The target was a DNA-binding transcriptional regulator of the ArsR family from Oceanotoga teriensis.

Target sequence: MLIINKNILKKLKAISHEERLNILKTLIKEPTCVCELNKNSNYSQPNLSKHLKILKDADIIDYKKEGNKVIYFIIDKKIIEVLKILSI

Starting nanobody, numbered sequentially along the chain: QVQLVESGGGLVQAEGSLRLSCLVSGDSRSFYMLGWYRQAPGKQREFVARIDISDKTKYADSVRGRFTISKDNSKKTLYLQMGSLQPEDTAVYYCRLESRNDYWGQGTQVTVSS

Predicted starting complex, target first:
């Protein structure tokens, strides 16, 4: 019998948003800087930052600083597999 | 907090084979890329092969078809299977883990005699 893992529920809630799925679609291809993520949707910076924080707080993505760029990447392989299954 | 320890280097004759291992210890669950790099004496460190979290691989042109990168997540180990080795493959081989920070091993020497 499986007990529902709160971390799994948090991840499912985190990906249940069109803009966050668009972010993940971009990051599946490759690590991407914030500047490039802005080009993939009409995010204002506050909205993009909120979405990135939700994904990061769910341990789906992380980032690193390279000079003055902030580069995001996916750290959760299971989320990648789920997105592939769902043809996202 | 992440440590990388390479092993499996040594002396091998041309056309021989060698398998390098890289044991990843510490908190390594937040990475996106693992790779092998090499540095010959007097040269800059160069890319050899990489494998991402989705198991997608890329190779330098000089090693394509001869080298194979793989990983075993249960053993927390990255591998480089090297075949058809030539003297120009002689170098110190480094394991790299890319996450929030970049981590490098101390390297393992590979020497290919003619």
């Amino acid at each position: 019998m499986l007990i529902i893992n709160k971390n799994i529920l948090k991840k499912l809630k985190a990906i249940s948003h069109e803009e966050r799925l668009n972010i993940l679609k971009t990051l599946i291809k490759e690590p991407t800087c914030v500047c490039e993520l802005n080009k993939n949707s009409n995010y204002s910076q506050p909205n993009l930052s909120k979405h990135l924080k939700i994904l990061k707080d769910a341990d789906i993505i992380d980032y690193k600083k390279e000079g003055n760029k902030v580069i995001y990447f996916i750290i959760d392989k299971k989320i990648i597999e789920v997105l592939k299954i769902l043809s996202i | 907090q992440v440590q990388l320890v390479e092993s499996g280097g040594g002396l091998v004759q041309a056309e021989g084979s060698l398998r390098l291992s890289c044991l990843v210890s510490g908190d390594s669950r937040s990475f996106y890329m693992l790779g092998w790099y090499r540095q010959a004496p007097g040269k800059q460190r160069e890319f050899v092969a990489r494998i991402d979290i989705s198991d997608k691989t890329k190779y330098a042109d000089s090693v394509r078809g001869r080298f194979t990168i793989s990983k075993d997540n249960s053993k927390k180990t990255l591998y480089l299977q090297m075949g058809s080795l030539q003297p120009e493959d002689t170098a110190v081989y480094y394991c790299r883990l890319e996450s929030r920070n970049d981590y490098w091993g101390q390297g393992t020497q590979v020497t290919v005699s003619s």

All structures and binding effects were computed, and none was measured experimentally.

## Variant 1: Y32G+S54A+R100N

In the starting binder, Tyr32 in CDR1 lay against target Pro31, Lys64 and Phe73 and hydrogen-bonded to Lys64. Ser54 in CDR2 grazed target Ile80 and Lys84, while Arg100 in CDR3 formed a salt bridge with target Asp62, near the like-charged target Lys56. The three replacements together were computed to be unfavorable. No reliable pose emerged. Losing both an aromatic ring and a charge pair may have been responsible, but their effects could not be separated.

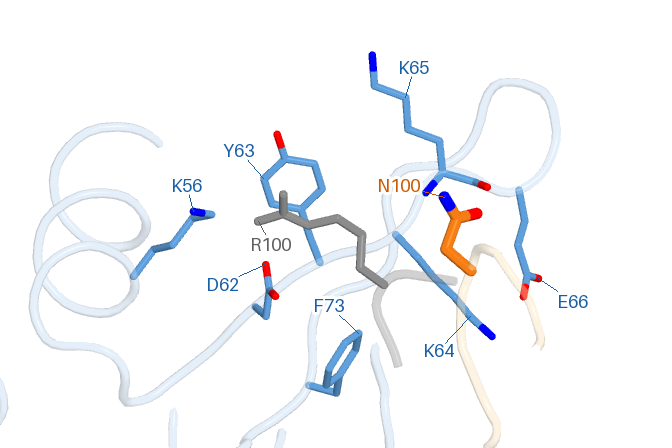
R100N overlaid on the earlier pose near target Lys56, Asp62 and Lys64, with the old side chain gray, the new one orange and target residues blue. These views use one predicted model apiece and draw its polar contacts as dashes; the text follows the consensus of the predictions, so the two can differ.

## Variant 2: F31T+I53P

The binder's Phe31 in CDR1 brushed target Ile75, and its Ile53 in CDR2 rested on target Ile75 and Ile80. Predicted affinity fell sharply. The variant could not be placed with confidence. Proline might have distorted CDR2 and weakened a hydrophobic contact, although F31T could also have contributed.

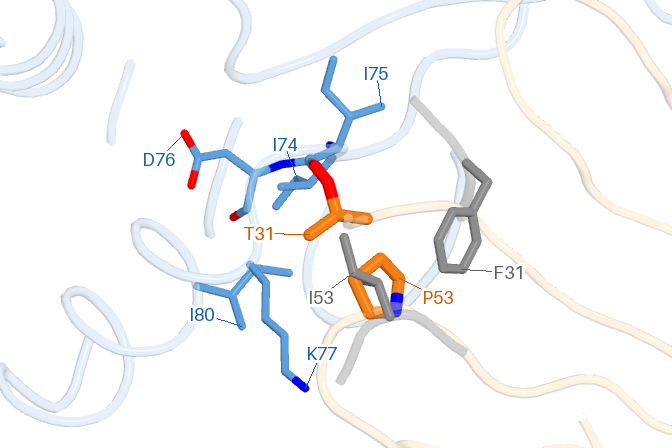
I53P and F31T beside target Ile75, Lys77 and Ile80.

## Variant 3: Y32Q

Only binder Tyr32 changed, at its contact with target Pro31, Lys64 and Phe73. Glutamine was predicted to be deleterious, and the binding geometry became uncertain. Glutamine can still form hydrogen bonds, so the result suggested that the broad aromatic surface was what this patch favored.

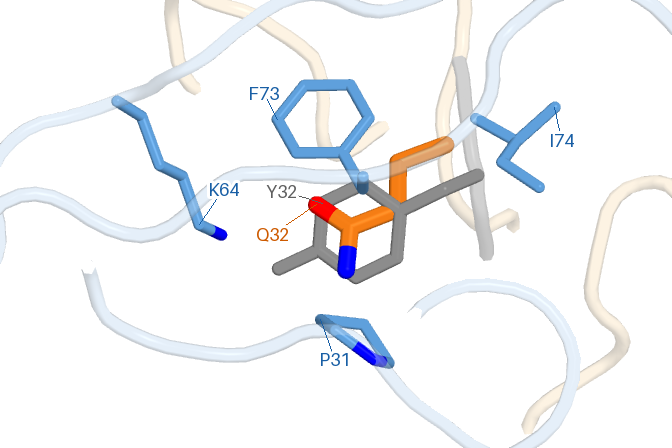
Y32Q with target Pro31, Lys64 and Phe73.

## Variant 4: Y32D+I53L

These replacements altered binder Tyr32, next to target Pro31 and Phe73, and binder Ile53, next to target Ile75 and Ile80. Computed binding went down steeply, leaving no dependable pose. Aspartate probably suited the largely nonpolar patch poorly, and leucine's different branching may have added a shape mismatch.

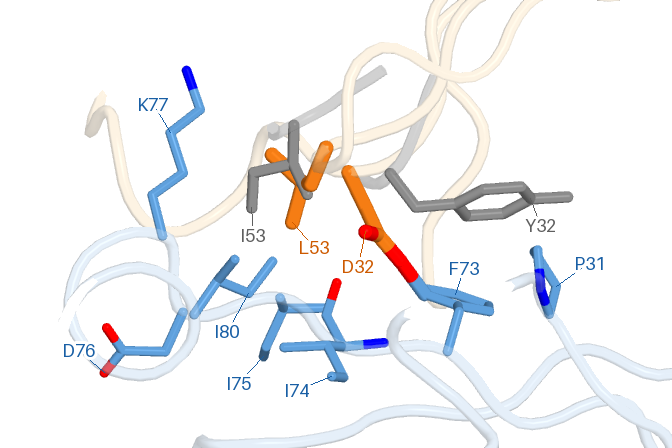
I53L and Y32D near target Pro31, Phe73, Ile75 and Ile80.

## Variant 5: I53F

Phenylalanine replaced the binder isoleucine that sat against target Ile75 and Ile80. This single replacement was predicted to be very harmful. New contacts could not be assigned reliably. Since both side chains are hydrophobic, size and shape seemed to matter here, with a rigid ring perhaps too bulky to fit.

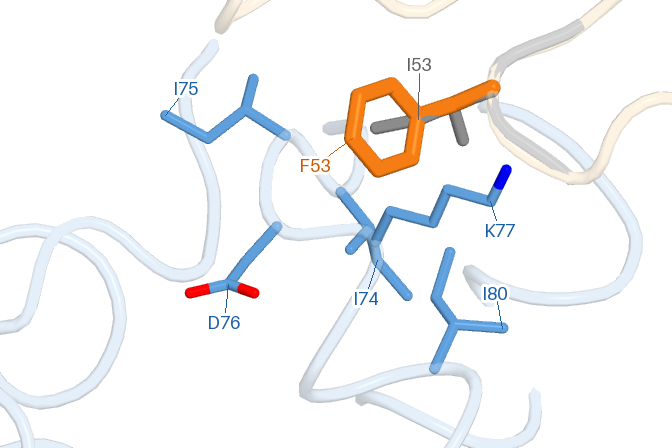
I53F superimposed on the earlier pose beside target Ile75 and Ile80.

## Variant 6: D102Y

Asp102 in the binder's CDR3 formed a salt bridge with target Lys64. With tyrosine there, predicted affinity fell. The complex was poorly defined, but the simplest explanation was the loss of a negative partner for the lysine, possibly compounded by added bulk.

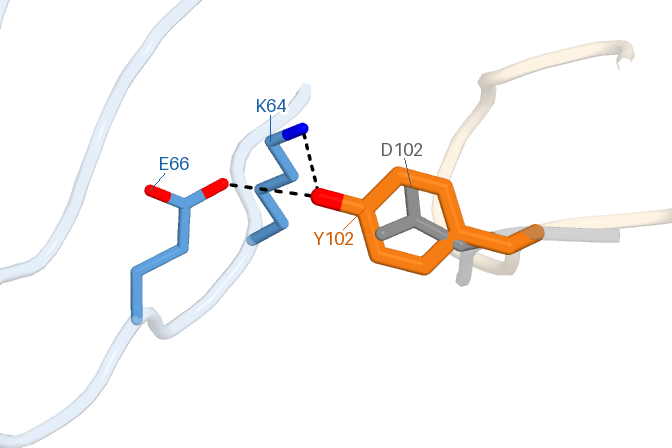
D102Y with target Lys64 and Glu66.

## Variant 7: Y32V+S99R+D102S

All three binder positions bordered target Lys64: Tyr32 lay along it, Asp102 paired with its charge, and Ser99 in CDR3 lightly contacted it and target Phe73. The combination was computed to be strongly unfavorable, with no trustworthy pose. Removing a ring and an acid while adding a positive charge near the lysine plausibly disrupted this whole patch.

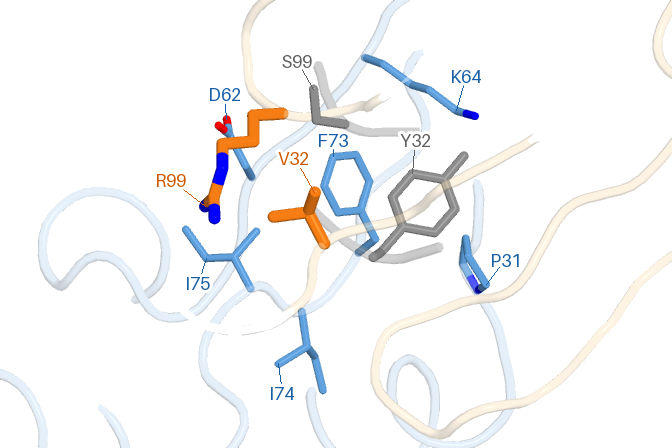
Y32V and S99R near target Pro31, Lys64 and Phe73.

## Variant 8: Y32R+I53T+S54A

Binder Tyr32 and Ile53 covered the target's Pro31/Phe73 and Ile75/Ile80 patches, respectively, and binder Ser54 skimmed target Ile80 and Lys84. Predicted affinity fell by a large margin. The binder's placement was unresolved. Putting polar side chains on both hydrophobic patches was a likely cause, though no replacement was isolated.

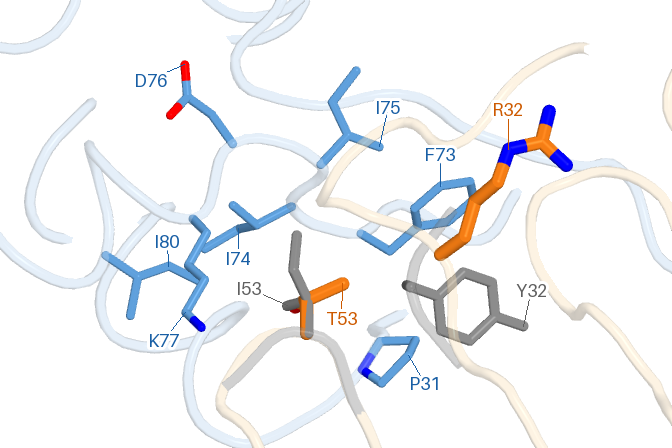
I53T and Y32R overlaid on the earlier pose with target Pro31, Phe73, Ile75 and Ile80.

## Variant 9: Y32F+S99D

This pair removed the hydroxyl of binder Tyr32, a residue hydrogen-bonded to target Lys64, and put an acid in place of binder Ser99, at the edge of target Lys64 and Phe73. It was predicted to be deleterious. Without a credible pose, the contacts offered no explanation, and either replacement could have been responsible.

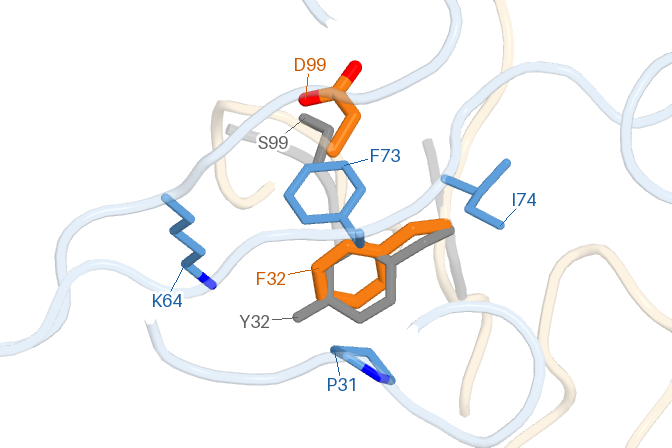
Y32F and S99D beside target Pro31, Lys64 and Phe73.

## Variant 10: F31I+K56W+R100E

The binder's Phe31 and its CDR2 residue Lys56 made glancing contacts with target Ile75 and Ile28, respectively, while its Arg100 paired with target Asp62. Computed binding went down greatly, and no arrangement was well supported. Glutamate may have turned attraction to Asp62 into repulsion, but the other replacements could have shared the cost.

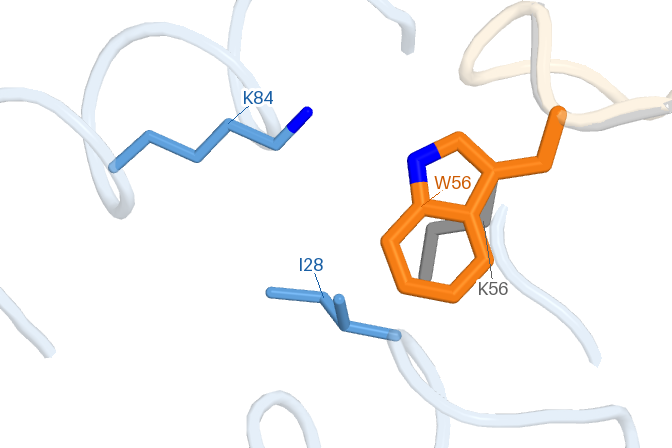
K56W laid onto the earlier pose near target Ile28 and Lys84.

## Variant 11: S28A

Ser28 in the binder's CDR1 had no persistent contact with the target. Alanine was predicted to be neutral. It made no lasting contact either, consistent with a position outside the interface. The starting sequence remained the working design.

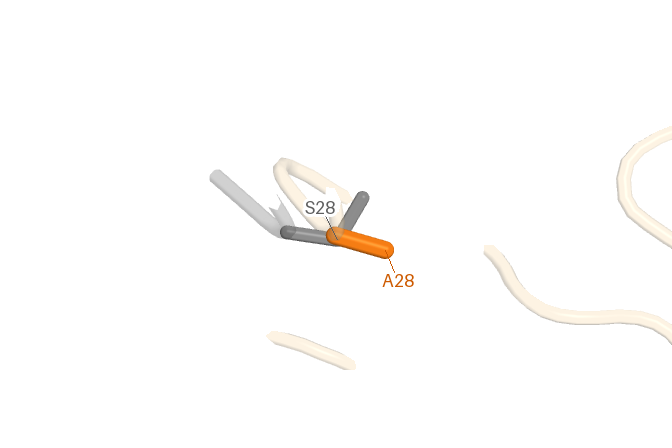
S28A, with no target residue close enough to be drawn.

## Variant 12: S30R

Binder Ser30 in CDR1 only just reached target Asp62, Phe73 and Ile75. With arginine, predicted affinity rose. Arg30 formed salt bridges with target Asp59 and Asp62 and lay against Ile75. Its length probably let the charged tip reach the acids while its hydrocarbon portion covered nonpolar surface. A close approach of like charges, binder Arg96 and target Lys64, also disappeared. S30R entered the working design.

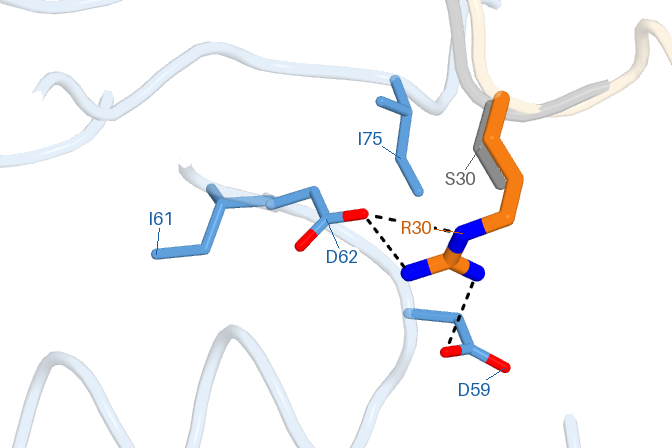
S30R with target Asp59, Asp62 and Ile75.

## Variant 13: R29F+D102P

Arg29 in the binder's CDR1 grazed target Ile75, and binder Asp102 paired with target Lys64. Replacing both was predicted to be highly deleterious, and the pose was unreliable. Proline removed the acid and may have bent CDR3, though a contribution from R29F could not be excluded. Neither replacement was kept.

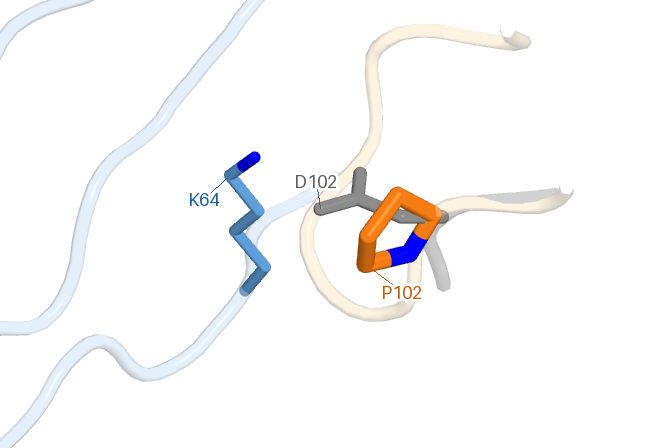
D102P superimposed on the earlier pose beside target Lys64.

## Variant 14: K56R+E98Y+S99A

In the working design, binder Lys56 hydrogen-bonded to the backbone of target Lys29. In CDR3, Glu98 formed a salt bridge with target Lys64, and Ser99 brushed target Lys64 and Phe73. The set was predicted to be beneficial.

Arg56 now bonded to the backbone of target Ile28, and the backbone of Ala99 hydrogen-bonded to target Lys64, while Tyr98 had no stable contact. The new bonds may have outweighed the lost salt bridge, but no single replacement could be credited. All three were carried forward.

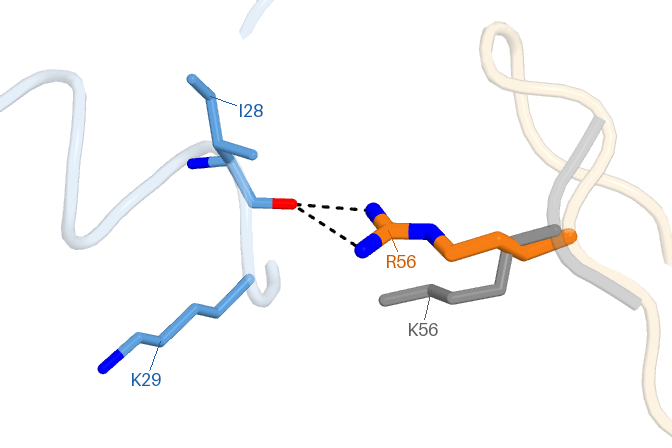
K56R next to target Ile28 and Lys29.

## Variant 15: R29S

Serine replaced binder Arg29, which had marginal contact with target Ile75. The replacement was predicted to be harmless, with no clear gain. Ser29 kept that marginal contact. Elsewhere, binder Tyr98 settled against target Lys64 and Phe73, while binder Tyr32 lost its packing and hydrogen bond with Lys64. These shifts may have offset each other. The working design kept Arg29.

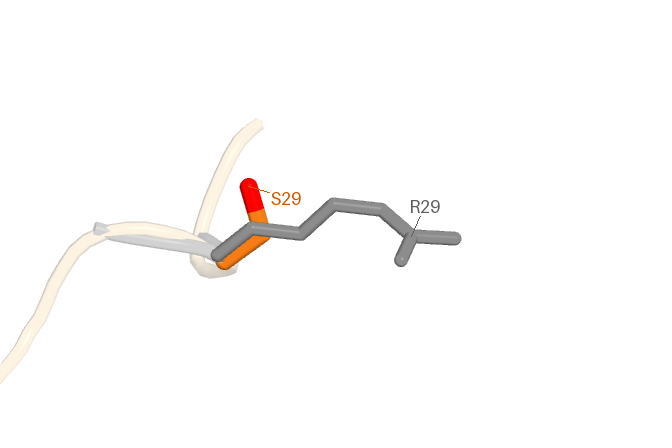
R29S, with no target residue near enough to appear.

## Variant 16: R56W

Binder Arg56, hydrogen-bonded to the backbone of target Ile28, became tryptophan. Computed binding went down. Trp56 found no consistent contact, and binder Tyr32 lost its packing and hydrogen bond with target Lys64. Binder Ile53 gained contact with target Asp76, and binder Tyr98 with target Pro31 and Lys64, apparently without compensating. A flexible hydrogen-bond donor seemed better suited to reaching the target backbone, and Arg56 stayed.

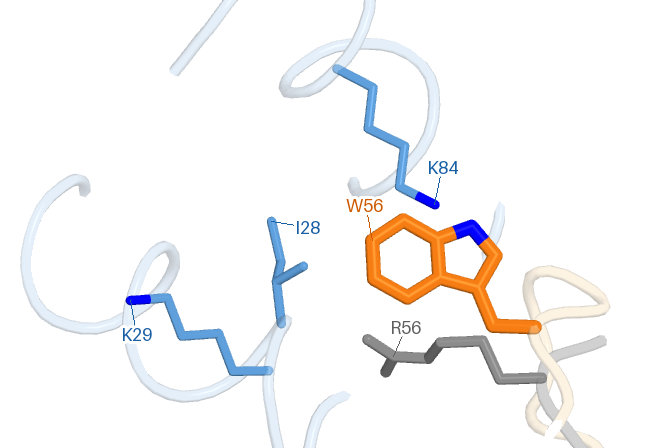
R56W near target Ile28, Lys29 and Lys84.

## Variant 17: Y32W+M33A

Binder Tyr32 still contacted target Pro31, Lys64 and Phe73, whereas its CDR1 neighbor Met33 had no regular target contact. The pair was computed to be favorable. Trp32 rested on Pro31 and Phe73 without the former contacts to Lys64, and the bond from binder Ala99 to that lysine also vanished. The larger ring may have covered the nonpolar patch better, although an indirect effect of M33A remained possible. Both replacements were kept.

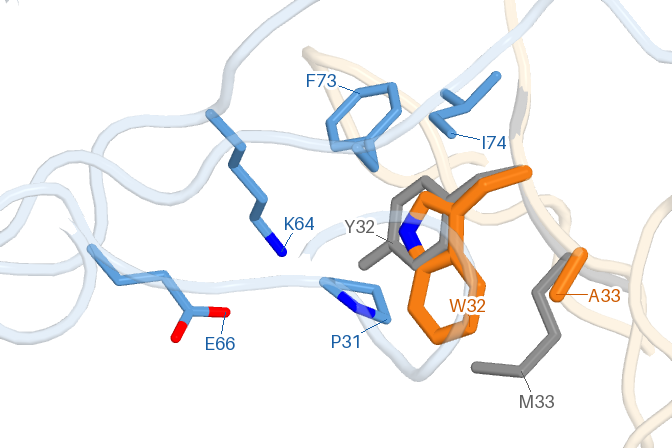
Y32W and M33A with target Pro31, Lys64 and Phe73.

## Final design

The best design carried S30R+Y32W+M33A+K56R+E98Y+S99A. Its predicted binding was far better than that of the starting nanobody, and its interface was modelled with moderate confidence.

Final sequence: QVQLVESGGGLVQAEGSLRLSCLVSGDSRRFWALGWYRQAPGKQREFVARIDISDRTKYADSVRGRFTISKDNSKKTLYLQMGSLQPEDTAVYYCRLYARNDYWGQGTQVTVSS

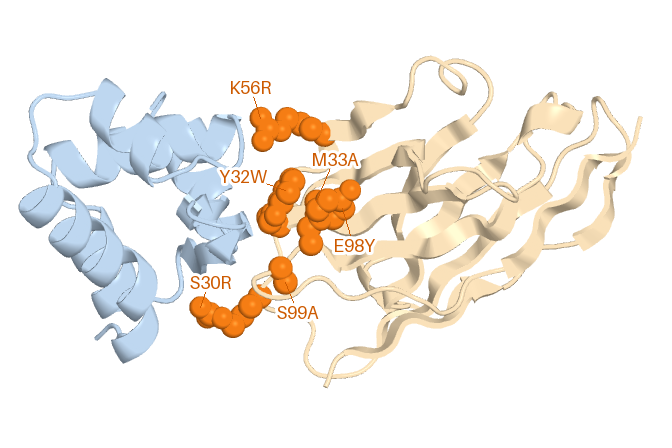
The final complex, with the target pale blue, the binder pale orange and side chains that differ from the start as orange spheres.

## What the predictions favored

The predictions favored two hydrophobic contacts: a large aromatic residue at binder position 32 against target Pro31 and Phe73, and isoleucine at binder position 53 against target Ile75 and Ile80. Around these they favored complementary charges, with binder Arg30 reaching target Asp59 and Asp62, and binder Asp102 pairing with target Lys64. A long hydrogen-bond donor at binder position 56 suited the target backbone around Ile28.

Salt bridges from binder Arg100 to target Asp62 and from binder Asp55 to target Lys77 also persisted, although Arg100 was never replaced alone and Asp55 was never varied. Binder Lys71, Arg96 and Arg100 ended near the like-charged target Lys77, Lys64 and Lys56, respectively, at an unknown cost.

The clearest things to avoid in the binder were glutamine at 32, phenylalanine at 53, tryptophan at 56 and tyrosine at 102, each predicted to be harmful alone. Other nonaromatic residues at 32, proline at 53 or 102, and loss of the positive charge at 100 were also disfavored, but were tested only in combinations.